Scientist: Which surface does this 77-residue minibinder cover on its target, an Lrp/AsnC family transcriptional regulator?

The target sequence is: MLSSESIGNHHQQLNTVRLDDADLIILRELSKDARTPNNLLASRAGIAPSTCLGRVRALQDAGVIRGFHADIDPQLLGLHVSAMISVMVRPDFRHEMLNSARMLQSLPEVQDVFVLGGTPDILIHVICTSVEALRDFVARNLGAKTTFSATQTNLVFEHLSPTA

The starting binder is: MIIILYNVKNKEEVKYYLRKAVKEGGKYALLFENITREEIEKILNDKEIKDITKEHPIKYEYFFMGDKALFVFRKLR

Structure prediction before any mutation:
């Protein structure tokens, strides 16, 4: 989209964001609980509450904090099957690899898309209601596409994040 | 967002990419084509890996697929 490089402008984005110890504490605490009250956050960061509020706003304005989102358990929504699908792009379509990745990312079942410089070419994380739904997803979105030469599906048995 | 996936074989390669993430930022996905749950636990409990993730705003997760695992991490910046 916009270039990340330009004289004086692009490198400012990288160089104007300096994080001190208080900022790092704020980020760690908000990463654990985004609803941490500001007074508690300030206390843990060792700064005044008004300063802490300003720091959080600055981190959002600078794009360091990209947003706040609920972490929702997909099983409670009936999404019980998780899989990693390896997708190989036909050589004739490799020049459109990024377009293929974006198309896959737009599908409602797809959570994440990873792009390799080797095999597999693309790895997608998919969550579905059932194994039958997973098979239907593969057939509908991957099996009928001329851009993809092969797929391999690996069920995910465990998915864990540290609560940082 | 583009996440670069790397095939890795051991804990030392995980450390290499964690150090790279500290230095350069970004998201890294590390795929083990053959790994046991015991080896995953050794990685998660490694002192240097724990120290790096404590000292830097790095968030990570893993997916276990029987004999394969994917670690995904990024430096929060």
């Amino acid at each position: 989209m916009l270039s990340s490089e330009s004289i004086g402008n692009h490198h400012q984005q990288l160089n104007t964001v300096r994080l001190d110890d208080a900022d790092l504490i704020i980020l760690r605490e908000l990463s654990k609980d985004a609803r941490t009250p500001n007074n508690l956050l300030a206390s843990r960061a060792g700064i005044a509450p008004s300063t802490c509020l300003g720091r959080v706003r600055a981190l959002q304005d600078a794009g360091v904090i990209r947003g706040f989102h609920a972490d929702i358990d997909p099983q409670l929504l009936g999404l019980h099957v998780s899989a990693m699908i390896s997708v190989m792009v036909r050589p004739d379509f490799r020049h459109e690899m990024l377009n293929s990745a974006r198309m896959l990312q737009s599908l409602p079942e797809v959570q994440d898309v990873f792009v390799l410089g080797g095999t597999p070419d693309i790895l997608i994380h998919v969550i579905c209601t059932s194994v039958e739904a997973l098979r239907d997803f593969v057939a509908r979105n991957l099996g009928a596409k001329t851009t993809f030469s092969a797929t391999q599906t690996n069920l995910v048995f465990e998915h864990l994040s540290p609560t940082a | 967002m583009i996440i670069i996936l790397y095939n890795v074989k051991n804990k030392e390669e995980v450390k290499y990419y964690l150090r790279k993430a500290v230095k350069e930022g970004g998201k890294y996905a590390l795929l083990f084509e053959n790994i046991t749950r015991e080896e995953i636990e050794k990685i998660l409990n490694d002192k240097e890996i724990k120290d790096i993730t404590k000292e830097h705003p790095i968030k990570y997760e893993y997916f276990f697929m029987g004999d394969k695992a994917l670690f995904v991490f990024r430096k929060l910046r």

Colleague: Mostly a surface of beta strands. The binder makes backbone hydrogen bonds with target V115 in one place and F157, E158 and L160 in another, and lays side chains over target M84, F114 and L123. The structures are modelled, and every effect on binding is predicted by scoring them, not measured. Each trial is compared with the reference, the best design so far.

Scientist: The first trial is R77F, at the binder's C-terminus. What happens?

Colleague: It is predicted to boost binding. The arginine has no consistent partner, whereas phenylalanine rests against L24, L27 and R28 on a target helix. The ring probably helps by covering those leucines. F77 is carried forward.

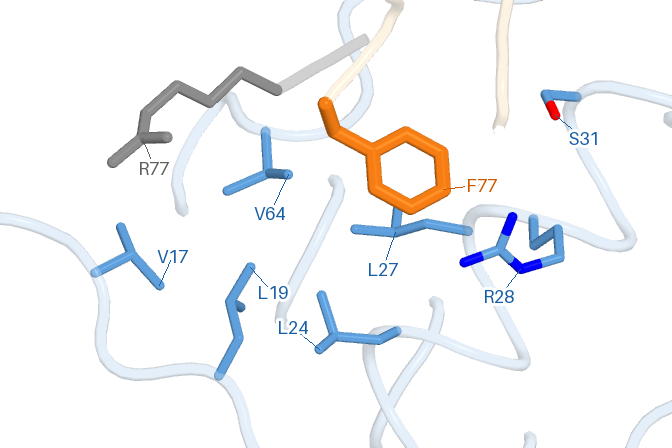
R77F is shown with target L24, L27 and R28, with the old side chain gray, the new one orange and target residues blue. The close-ups each come from a single predicted structure, whose polar contacts are dashed; the discussion ignores those that don't recur across predictions.

Scientist: What about V72K, in the binder's fourth strand?

Colleague: Predicted affinity increases. Like valine, lysine lies against target F114, but it also forms a salt bridge with target D112. A hydrocarbon stem with a positive tip seems well suited to a ring beside an acid. This becomes the reference.

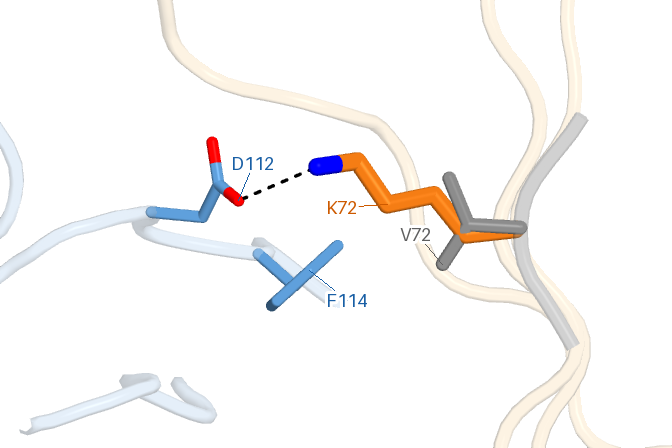
V72K is shown with target D112 and F114.

Scientist: And Y62I, in the third strand?

Colleague: It is superior by the score, so I62 stays. The backbone hydrogen bond with target L160 persists, while tyrosine's hydrogen bond to target E158 and its side-chain contact with L160 go. Binder F64 now settles against both residues, so the benefit may come through that neighbour.

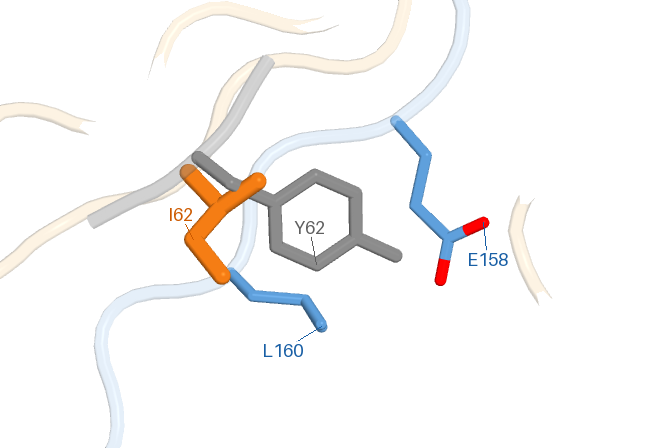
Y62I appears beside target E158 and L160.

Scientist: How does E55D, in the third helix, fare?

Colleague: Predicted binding is about the same, and the reference stands. Glutamate only grazes target R28, and the shorter aspartate has no lasting contact, so there appears to be little to lose.

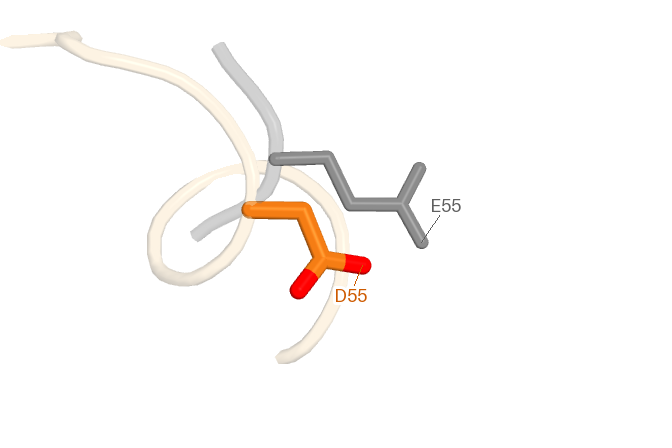
E55D is shown with no target residue near enough to draw.

Scientist: What does K72A do?

Colleague: It is predicted to diminish binding, so lysine stays. Alanine reaches neither D112 nor F114 on the target. Binder E61 also ends up near D112, and the two negative charges may add repulsion to the cost of the missing salt bridge.

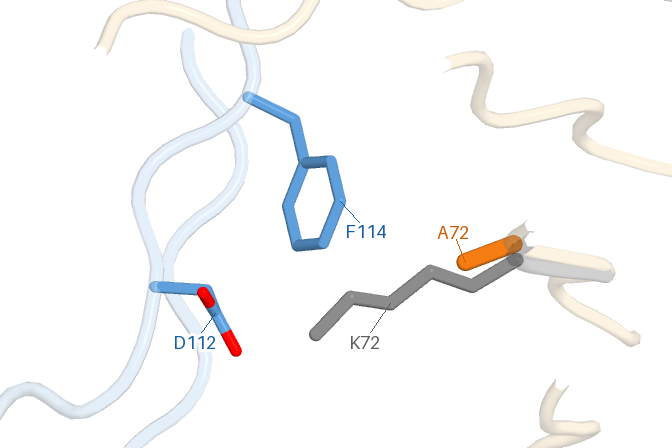
K72A is shown with target D112 and F114.

Scientist: And I3V, in the first strand?

Colleague: The variant is a poorer predicted binder and is set aside. Valine keeps the backbone hydrogen bonds with target V113 and V115 and still touches target F114. The contacts do not explain the drop, though a smaller side chain may cover the ring less fully.

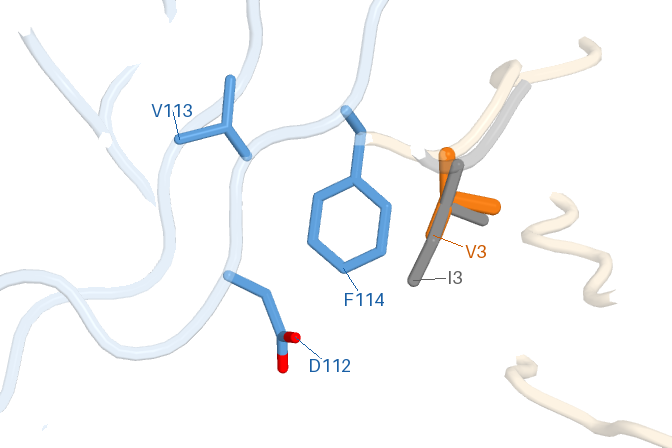
I3V appears with target D112, V113 and F114.

Scientist: What comes of L5K, in the same strand?

Colleague: Predicted affinity decreases sharply. Leucine nestles among target F114, L116 and L123 and makes a backbone hydrogen bond with target V115. Lysine keeps none of this. Binder I3 also loses target V113 and F114, while binder Y6 meets target T119 and P120, suggesting that the strand shifts to avoid burying a charge. L5 is retained.

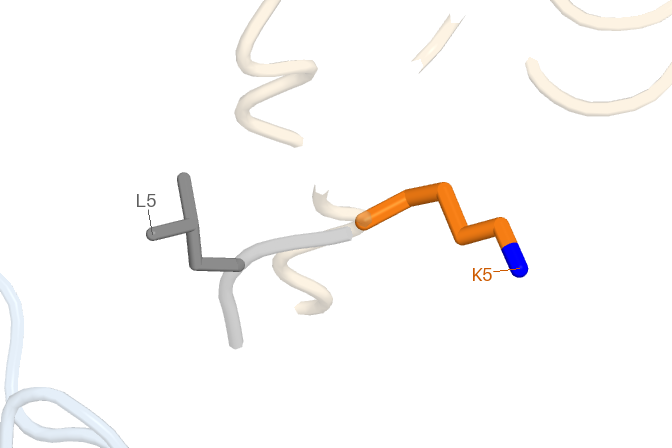
L5K is shown with the old binder laid onto the new pose and no target residue close enough to draw.

Scientist: How about H56F, in a binder loop?

Colleague: It is level with the reference by the score and is not adopted. Histidine only brushes target R28, and phenylalanine finds no stable partner. Elsewhere, binder I62 replaces F64 against target L160. A ring presumably adds little without a surface to cover.

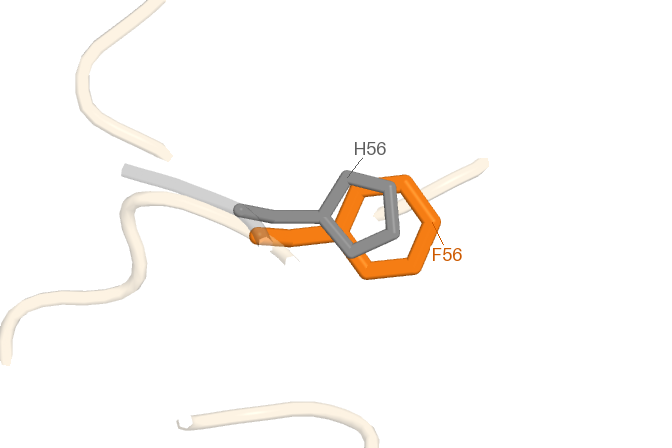
H56F is shown with no target residue within drawing distance.

Scientist: What does I4E do in the first strand?

Colleague: Predicted affinity hardly moves, and I4 remains. Both side chains make only glancing contact with target V115. Neighbouring side chains in a strand point in opposite directions, which may explain why a charge is tolerated here, next to binder L5.

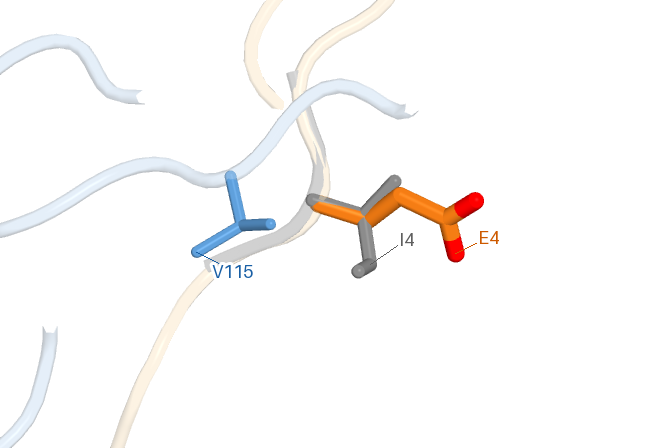
I4E appears beside target V115.

Scientist: And the substitution E55K?

Colleague: Predicted binding is essentially unchanged, so the reference holds. The faint contact with target R28 disappears, and binder I62 again takes over from F64 at target L160. With glutamate, aspartate and lysine all comparable, charge seems unimportant at this position.

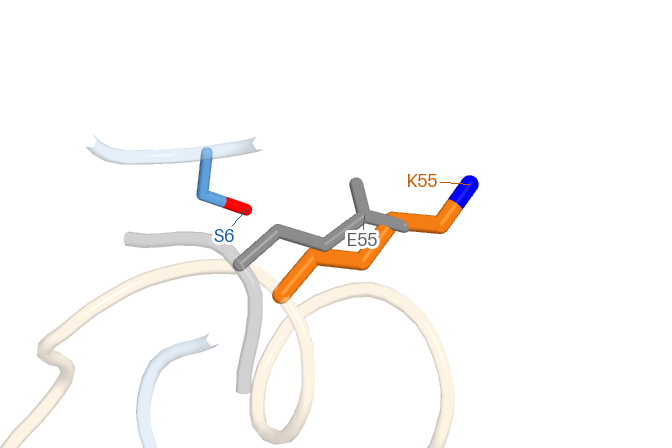
E55K is shown with target S6.

Scientist: What about G66V, in the loop after the third strand?

Colleague: It is far inferior by the score, and glycine stays. Glycine scarcely meets target F157, yet with valine the binder cannot be placed reliably, leaving no new contacts to interpret. The loop may need a backbone shape that glycine allows, or lack room for a branched side chain.

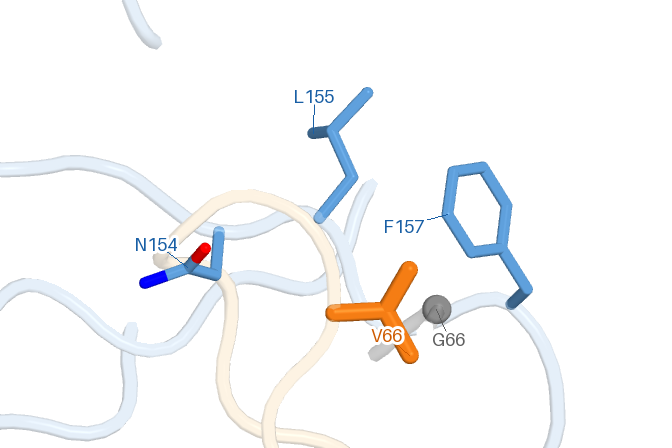
G66V is laid onto the earlier design's pose, with target N154, L155 and F157.

Scientist: How does E61L, in the third strand, compare?

Colleague: The variant is predicted to bind much more weakly and is dropped. Glutamate hydrogen-bonds to target H159 and lies against it and target S161. With leucine, no dependable binding arrangement emerges. Its side chain cannot make that hydrogen bond, which is a plausible cause.

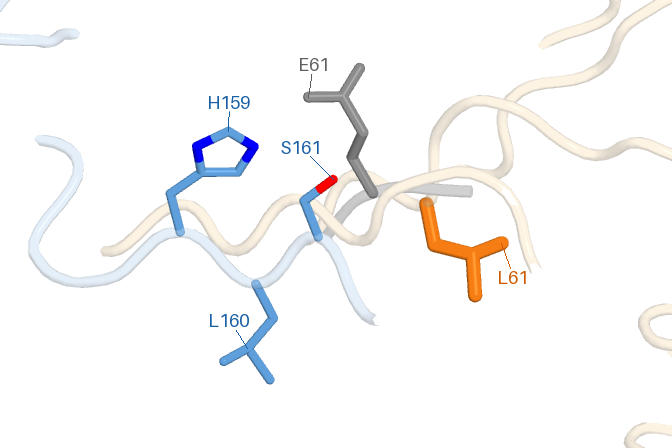
E61L is overlaid on the earlier design's pose, with target H159, L160 and S161.

Scientist: And L70P, in the fourth strand?

Colleague: It is predicted to diminish binding greatly, so L70 is kept. Leucine covers target M84 and F114, while the proline variant's position on the target is uncertain. Proline restricts the backbone and lacks an amide hydrogen, so it may disrupt the binder's own sheet as well as this hydrophobic contact.

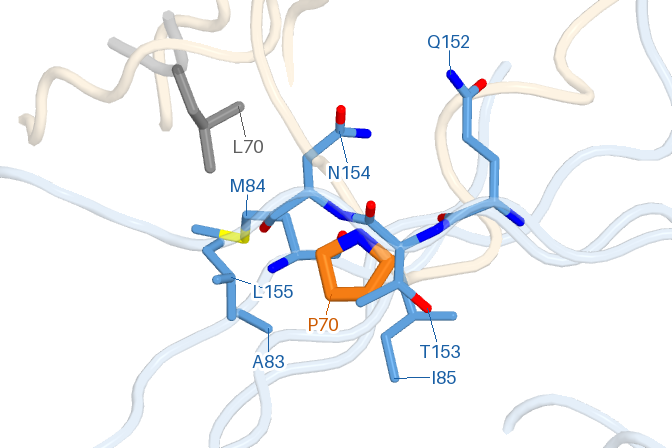
L70P is laid onto the earlier design's pose, with target residues including M84, Q152 and N154.

Scientist: What happens with M1S, at the N-terminus?

Colleague: This variant is predicted to bind more tightly and becomes the reference. Methionine only skims Q105 on a target helix, whereas serine makes a hydrogen bond to it involving the backbone. The smaller residue may let the chain end settle closer.

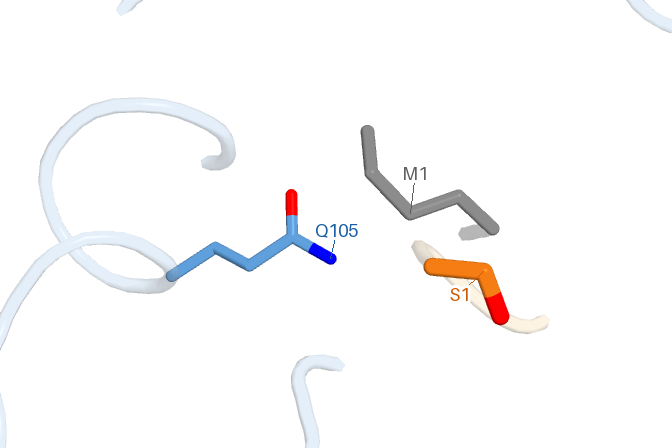
M1S appears beside target Q105.

Scientist: What about H56E?

Colleague: It makes no appreciable difference to predicted affinity, and H56 stays. Glutamate, like histidine, hardly reaches target R28. Binder E55 gains a backbone hydrogen bond to R28, so an added contact need not bring a predicted gain.

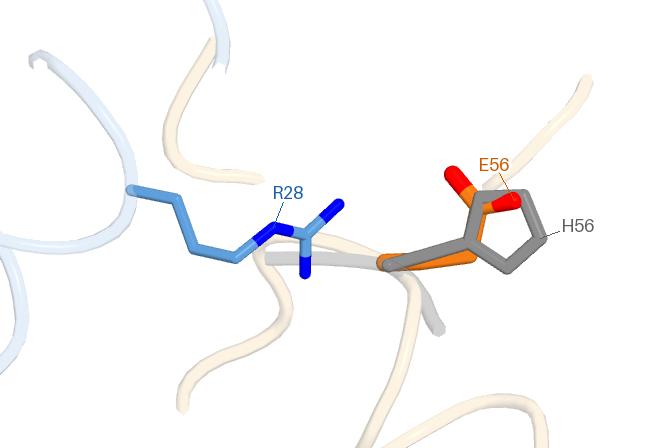
H56E is shown with target R28.

Scientist: And A29F, in the second strand?

Colleague: It is inferior by the score, so alanine remains. Alanine touches target F114, and phenylalanine reaches target L123 as well. Binder I3 gains contacts with target L116 and G117, but binder S1 loses its bond to target Q105, and binder I2 leaves target A101 and V115. The bulky ring seems to displace the first strand.

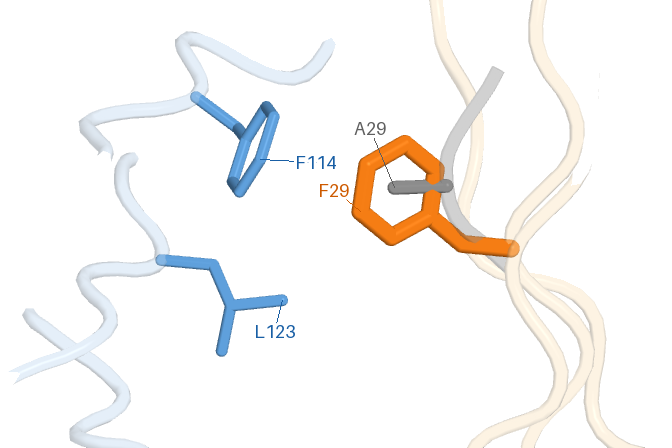
A29F appears with target F114 and L123.

Scientist: How does K72H fare?

Colleague: Predicted affinity decreases, and the reference keeps lysine. Histidine preserves the contact with target F114 but loses the salt bridge to target D112, which again has acidic binder E61 nearby. Histidine is shorter and mostly uncharged at neutral pH. Taken with valine and alanine, it suggests that lysine's reach and charge matter here.

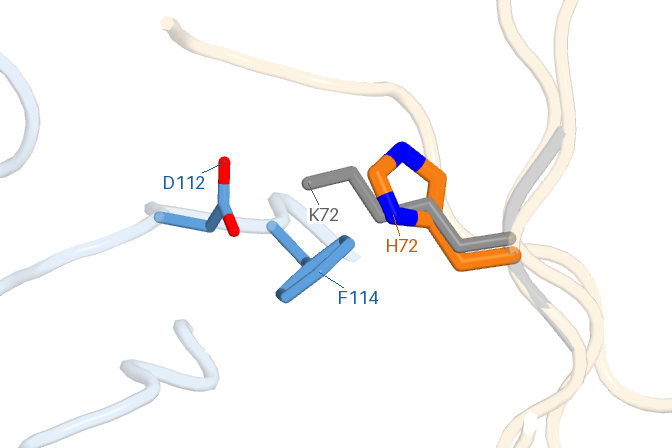
K72H is shown with target D112 and F114.

Scientist: What does F63S do in the third strand?

Colleague: It gives a much poorer predicted binder and is not kept. Phenylalanine fits among target M84, H125, V156 and H159. Serine offers only a hydrogen bond to H159, and binder S1 loses its bond to target Q105. A small polar group apparently cannot replace the broad surface of the ring.

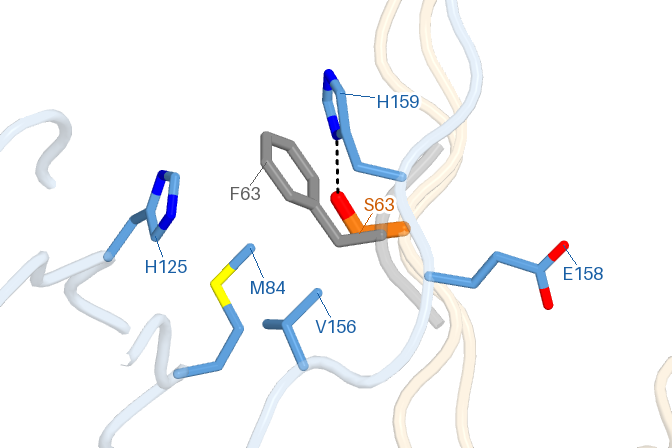
F63S appears with target M84, H125, V156, E158 and H159.

Scientist: Which design is best overall?

Colleague: The one carrying M1S, Y62I, V72K and R77F. It is far superior to the start by the score, and its interface is predicted with confidence.

Its sequence is: SIIILYNVKNKEEVKYYLRKAVKEGGKYALLFENITREEIEKILNDKEIKDITKEHPIKYEIFFMGDKALFKFRKLF

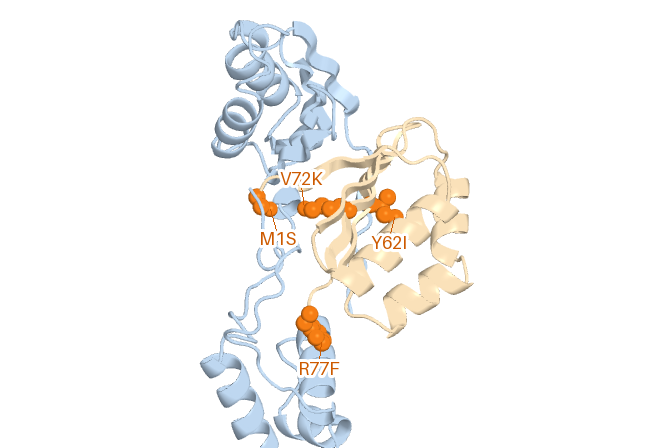
The whole final complex is shown with the target pale blue, the binder pale orange and side chains that differ from the start as orange spheres.

Scientist: So what does this target want from a binder?

Colleague: The predictions favor backbone pairing along two stretches: binder positions 3 and 5 with target V113 and V115, and binder positions 62 and 64 with target F157, E158 and L160. They also favor hydrophobic cover, with binder I3, L5, L70 and a small A29 around target F114, and the ring of binder F63 against target M84, H125 and V156.

Around that core, they favor binder K72 for target D112, binder E61 for target H159, a serine at binder position 1 near target Q105, and binder F77 on target L24 and L27. Isoleucine is preferred to tyrosine at binder position 62.

On the binder, they argue against a charge at 5, bulk at 29, smaller side chains at 3 or 63, losing the charged groups at 61 or 72, valine in place of G66, and proline at 70. Binder positions 4, 55 and 56 lie at the fringe of the interface, where the substitutions tried leave predicted binding about the same.